# A helical minibinder against a NUDIX domain-containing protein

The surface covered by the starting binder centred on a loop of the target, a NUDIX domain-containing protein from Hyphomicrobiales. There, adjacent prolines, an alanine and a phenylalanine formed a nonpolar patch bordered by charged residues. All structures and binding effects described here were computed, not measured.

Target: MPSAPQRAVSAAIFDKGRFLLVRRGRPPAFGLYAFPGGRVEEGETLENAVRREVMEETGAMLREIRHVVDLEVGSEEEEQRIEFILSVHAAAFAGGTIQAGDDADAAGWFTIEEMEPLPLAGSVLEIARQLAAEPRPASNEDTPCSRSNSDGSITQ

Starting binder: MEARELLRRILREFRESMREAGGDRKAQLRAYGRFEREAEEFWDTHKDPQLRRELRESALRYQKEYGLYELYAARRRRQ

Folding the sequences together gives this model.
């Protein structure tokens, strides 16, 4: 029986137009910026792992945690040899003093524009852009002038 | 001493694997993934701050030298 892939979580934490990123201070992916996160412990739910790891790495408290996407990470993707599954979540910042933890050597808030020149772990920029572009909650724009439903990405 | 020799071996094996991979992206990803697993194990088993710094500096240099940071940032923009 092949060993089960390890499970990890991360959280794209959004506040006031910025995402919380950490800079990795240990392998893998030394020096890359990523959403805070880490390995899931045995018997731990994914949501609890998100809260625990984000608190340990950054000091942030969270609300509205939700799953966004699972990424399969492995060096042999041709036949889907998966080394770990990364469950990416989104969350809102609910308070706390931001301070980098042991596995991160920096933590901070970045707009998408500020992220673009950074050495980012894979998919961070794509996910941040996806989340920043998500539909607005119910709003006063009940008038049918909105074109969000017809969606037409213009540039490429 | 033993730890330093192990670190040197890890770094050498990565360089050799990248040379063998040439321009083959799949082989480069395999070589880099193997290096990262070995680096993680080394980090977890050797706490010497100087050796950890050397590992970090070497990894950052390799990421830049071989363009590996682009592999992390250049995900396809598909759903």

The 79-residue binder laid A39 and E40 of helix 2 against target P27, while W43 joined R56, A59 and L60 of helix 3 around target F30. Below, residues belong to the binder unless marked as the target's. Each round edited the working design, the best so far, and only predicted improvements were carried forward.

## Round 1

In this model, R30→E with A59→K appeared to leave the binder far worse at binding. No reliable complex emerged. A59 had rested against target F30, where a long, charged lysine may fit poorly, though the charge reversal near target E78 could also have contributed.

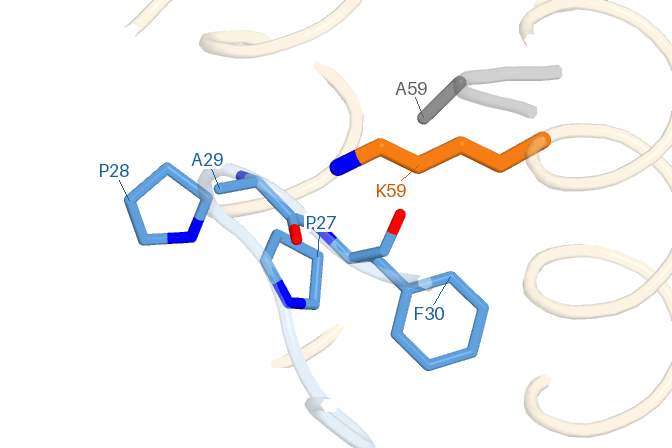
A59→K beside target P27 to F30, with the old side chain gray, the new one orange and target residues blue. In every panel, a dashed line is a polar contact in that particular model; the text goes by what most predictions agree on, which may be fewer bonds.

## Round 2

Incorporating Y62→L was predicted to leave affinity about the same. Neither side chain at this helix 3 position made lasting contact with the target, and Y62 stayed.

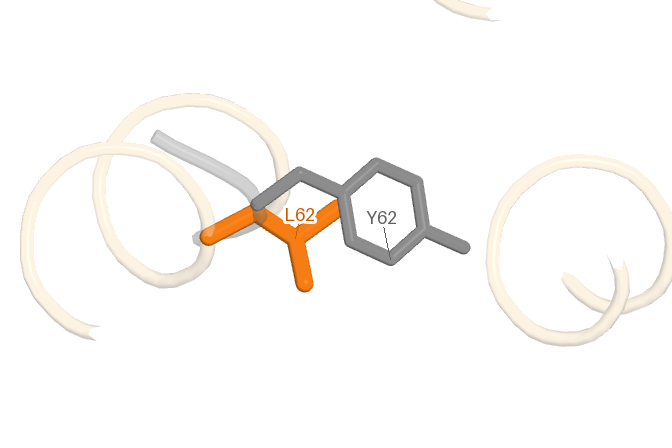
Y62→L, with no target residue near enough to draw.

## Round 3

The predicted affinity of the A39→W, W43→M and R75→T variant fell sharply, and its placement became uncertain. Tryptophan may have crowded target P27, while methionine gave up a broad ring lying against target G25, R26, P27 and F30. R75 had only grazed target G122.

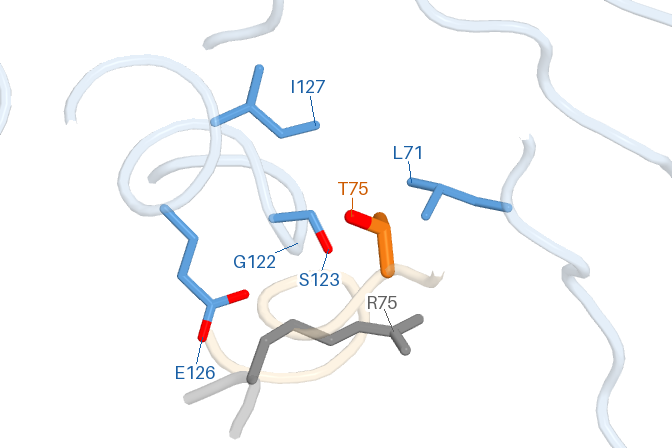
R75→T, overlaid on the earlier pose, near target G122, S123 and E126.

## Round 4

For modelled binding, K26→I, A39→Y and D44→A were together strongly detrimental, leaving no dependable pose. Bulk beside target P27 was again a plausible cause, as was removing the salt bridge from D44 to target R26.

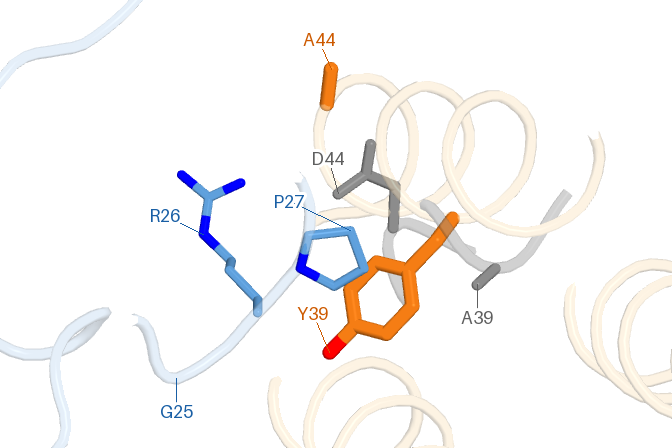
A39→Y and D44→A beside target G25, R26 and P27.

## Round 5

The short version for E36→N: likely better binding. Like glutamate, asparagine touched target P28 and hydrogen-bonded to the backbone of target A29, a role that may suit a neutral amide. Helix 4 also gained hydrogen bonds to target G74 and Q130. The edit was kept.

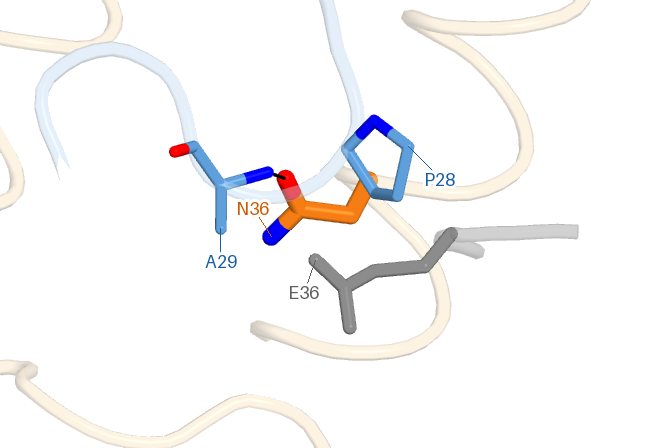
E36→N beside target P28 and A29.

## Round 6

Following W43→L and R77→V, the target was expected to be bound less well than by the working design. The smaller leucine no longer reached target P27, and valine forfeited a salt bridge to target E72. Either loss could have mattered.

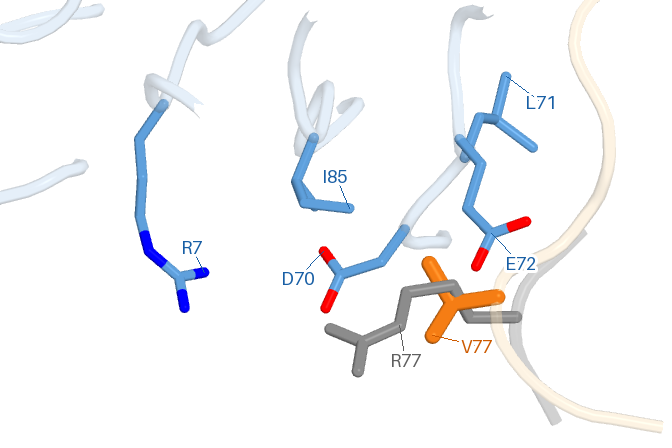
R77→V among target D70, L71, E72 and I85.

## Round 7

In the model, L29→M with R76→N appeared to improve binding. Methionine settled against target E76, while asparagine gave up arginine's contacts with target V69 and Q130. The binder shifted, forming salt bridges from R37 to target E77 and from E40 to target R26. Both edits were kept, their separate effects unknown.

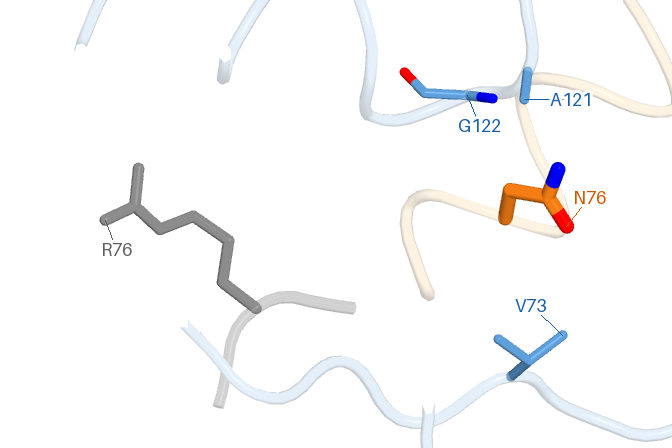
R76→N near target V73, A121 and G122, with the old binder overlaid on the new pose.

## Round 8

Incorporating K26→M and R77→M made little difference to computed affinity. A salt bridge from position 26 to target E79 disappeared, perhaps offset by M77 lying against target G122 and S123. Neither edit was retained.

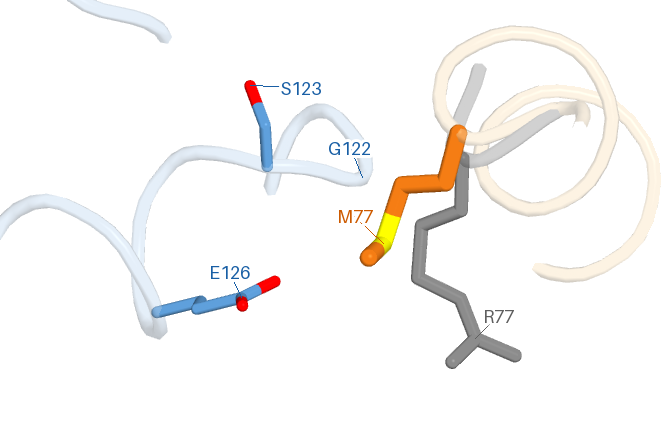
R77→M beside target G122, S123 and E126.

## Round 9

With R37→F, D44→L and L55→A, predicted affinity dropped steeply, and the binder could not be placed with confidence. Nonpolar residues could not replace the salt bridges from R37 to target E77 and from D44 to target R26. Trimming L55 may also have loosened the binder's own packing.

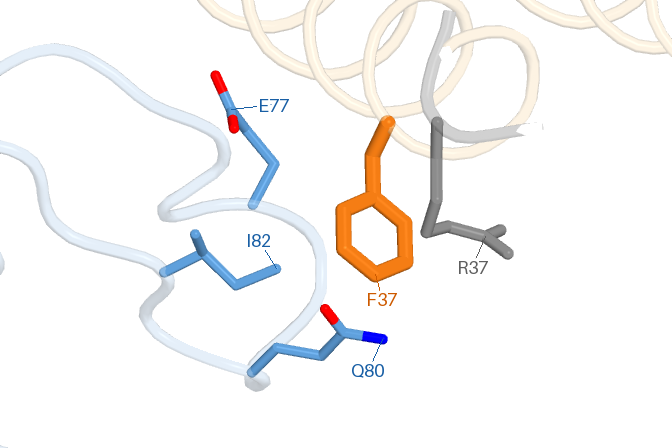
R37→F near target E77, Q80 and I82.

## Round 10

Together, R30→K, R34→H and R75→M were highly detrimental to predicted binding. Positions 30 and 34 had scarcely met the target, but methionine lost the hydrogen bond from R75 to the backbone of target G74. Elsewhere, E40 parted from target R26, and Y69 from its packing against target G31 and L32.

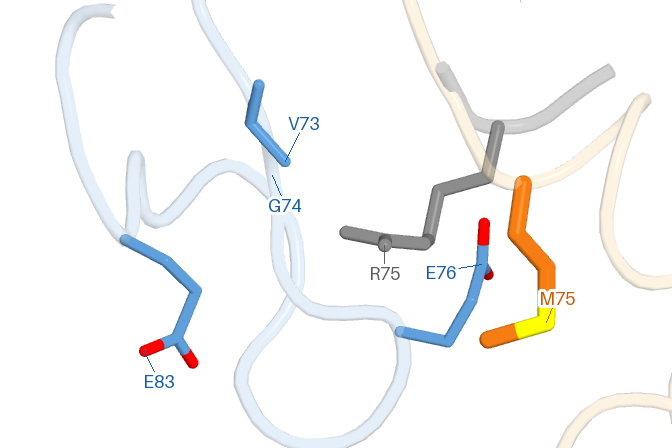
R75→M near target G74 and E76.

## Round 11

The verdict on Y32→I, E40→K and A73→S: likely much worse binding. Lysine put a positive charge near target R26, which lost its salt bridges to both positions 40 and 44. Repulsion was a reasonable explanation, since the other edited residues had made only glancing contact.

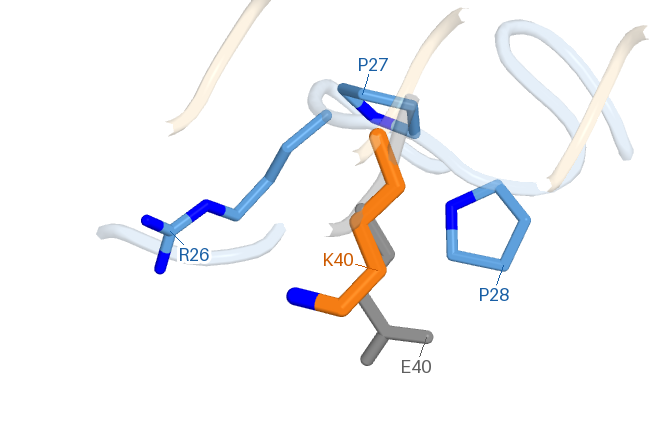
E40→K beside target R26, P27 and P28.

## Round 12

After M18→L and R56→K, the target was predicted to be bound better than by the working design. Lysine preserved the contact with target F30 and the salt bridge to target D105 without arginine's closeness to target R23, possibly easing repulsion. Position 18 lay outside the interface, but the pose shifted, so it may have contributed indirectly. Both edits were kept.

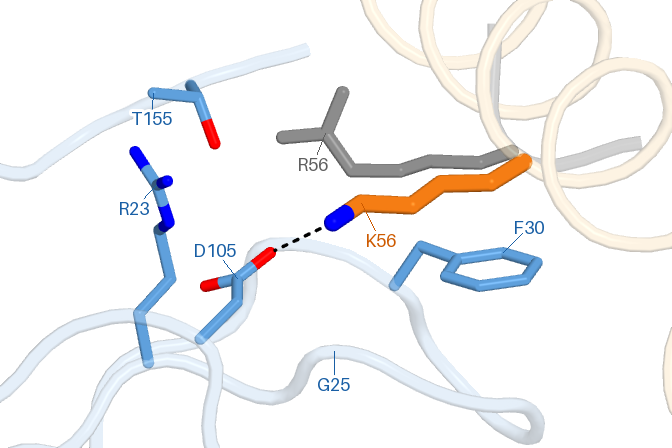
R56→K among target R23, F30 and D105.

## Round 13

As modelled, Y69→F with Y72→A appeared to weaken binding. F69 gained contact with target G31 and L32, but alanine surrendered the packing of Y72 against target V73, G74, S75 and E83. Losing that ring seemed the likelier cause.

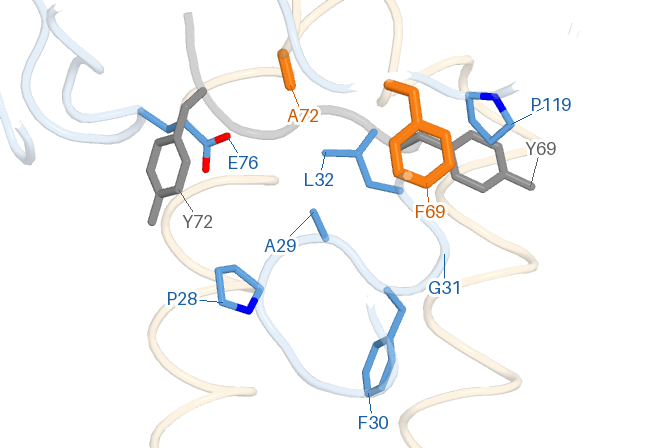
Y69→F and Y72→A near target G31, L32, E76 and P119.

## Round 14

Introducing K56→D and A73→Y was predicted to reduce affinity greatly. Aspartate still touched target F30 but could not pair with the similarly charged target D105. The binder shifted, and L55 and A59 left target F30. Tyrosine's new packing against target G74 and S75 apparently did not compensate.

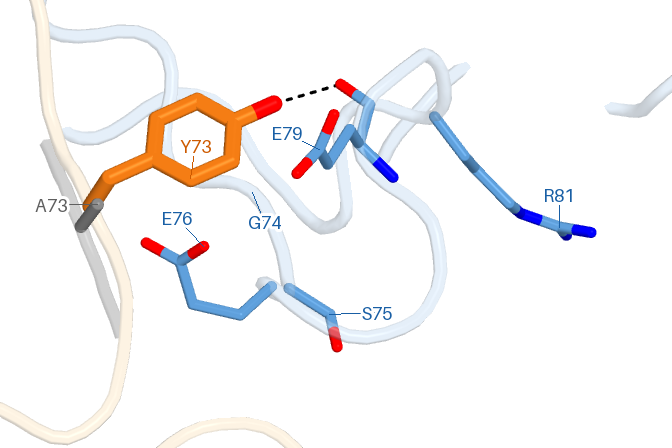
A73→Y beside target G74, S75 and E76.

## Round 15

The computed affinity of the E20→A, Q28→L and Y69→F variant increased. Lacking tyrosine's hydroxyl, F69 nestled against target G31 and L32 as well as target P119, and in the shifted pose E40 paired with target R39. Positions 20 and 28 made no lasting contact, though they might have steadied the helices. All three edits were kept.

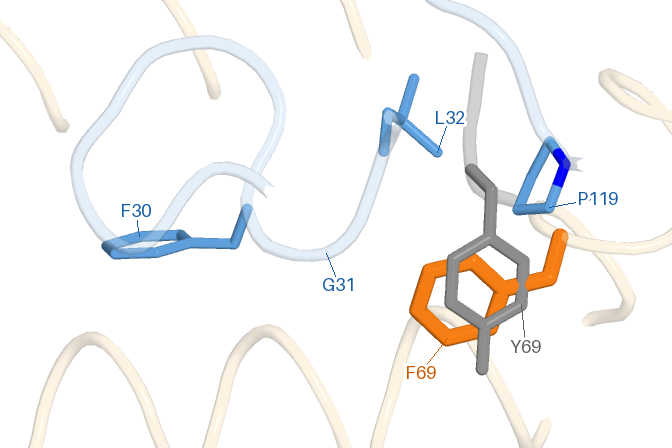
Y69→F near target G31, L32 and P119, with the old binder overlaid on the new pose.

## Round 16

For predicted binding, E40→D, W43→A and K56→N were severely detrimental. Aspartate paired with target R26 instead of target R39, alanine lost tryptophan's packing across the loop, and asparagine lost the salt bridge to target D105. The damage could not be assigned to one edit.

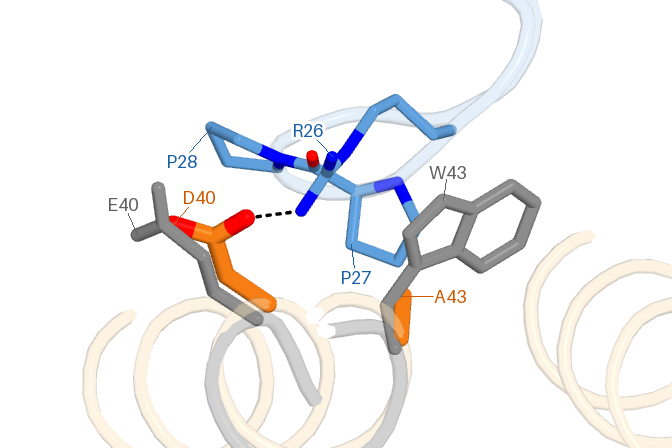
E40→D and W43→A near target R26, P27 and P28, with the old binder overlaid on the new pose.

## Round 17

In short, M29→Y, N36→Y and Q63→V likely meant far worse binding. Y36 lay along the loop but lost the hydrogen bond to the backbone of target A29, and V63 lost the one to target F30. Position 29 remained peripheral. Extra nonpolar contact seemed a poor substitute for these bonds.

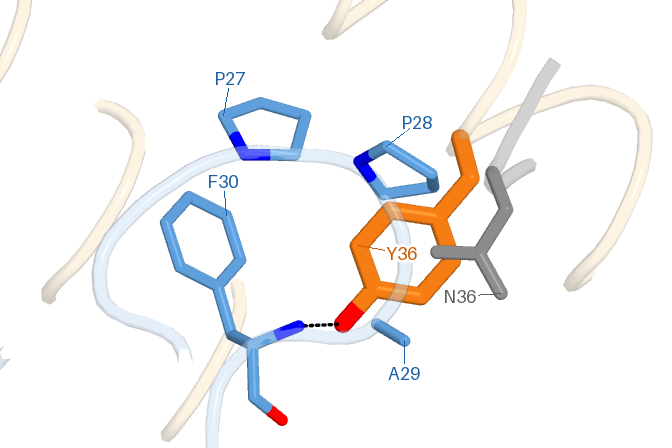
N36→Y beside target P28, A29 and F30.

## Round 18

Following N36→D, D44→E and R75→K, binding was expected to be weaker than with the working design. Positions 36 and 75 kept their contacts, while E44 held the salt bridge to target R26 but merely touched target R39. These small differences explained the result only in part.

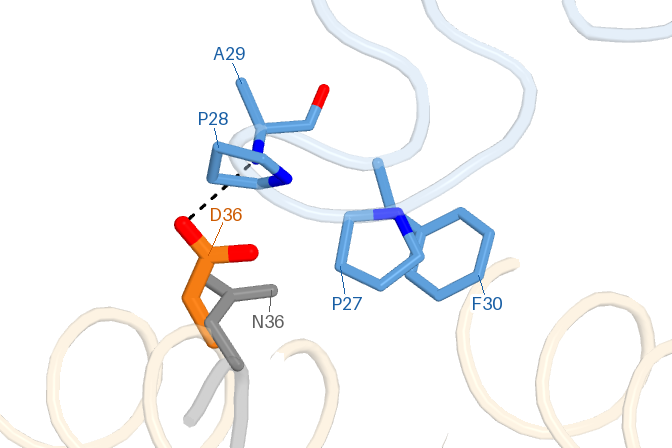
N36→D beside target P28 and A29.

## Round 19

In this model, F69→A appeared to leave the binder far worse at binding. Alanine still reached target P119 but lost target G31 and L32, and the pose shifted. This lone edit suggested that the site needed the bulk of a ring.

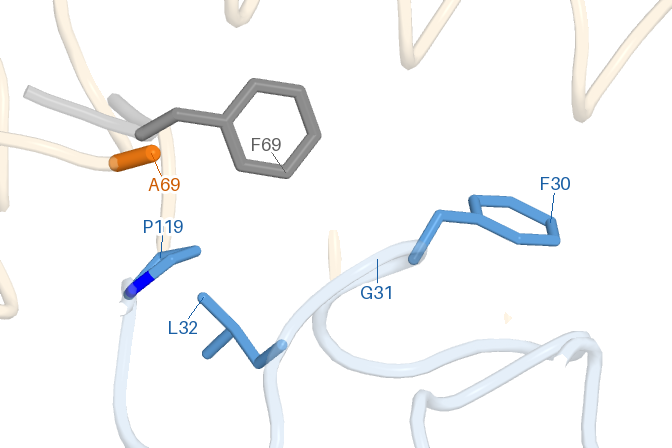
F69→A near target G31, L32 and P119.

## What the target wants from a binder

The best design came from round 15 and was predicted to bind far better than the start. It carried M18→L, E20→A, Q28→L, L29→M, E36→N, R56→K, Y69→F and R76→N.

Final binder: MEARELLRRILREFRESLRAAGGDRKALMRAYGRFNREAEEFWDTHKDPQLRRELKESALRYQKEYGLFELYAARNRRQ

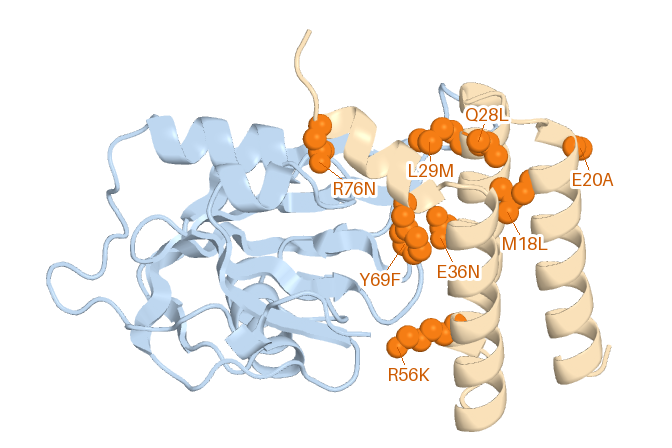
The final complex, with the target pale blue, the binder pale orange and side chains that differ from the start as orange spheres.

The predictions favored a close nonpolar fit around target P27 to L32: small residues at 39 and 59, tryptophan at 43, and aromatic rings at 69 and 72 that also reached target P119. They favored amides at 36 and 63, hydrogen-bonded to the loop's backbone, while N76 similarly engaged target E116 and L118. At the rim, they favored acids at 40 and 44 facing target R26 and R39, and lysine at 56 facing target D105.

The predictions argued against bulk at 39 or 59, stripping the aromatic rings, sacrificing backbone hydrogen bonds, and removing or reversing those rim charges. The evidence was clearest for asparagine over glutamate at 36 and phenylalanine over alanine at 69, since the other preferences were inferred from combined edits.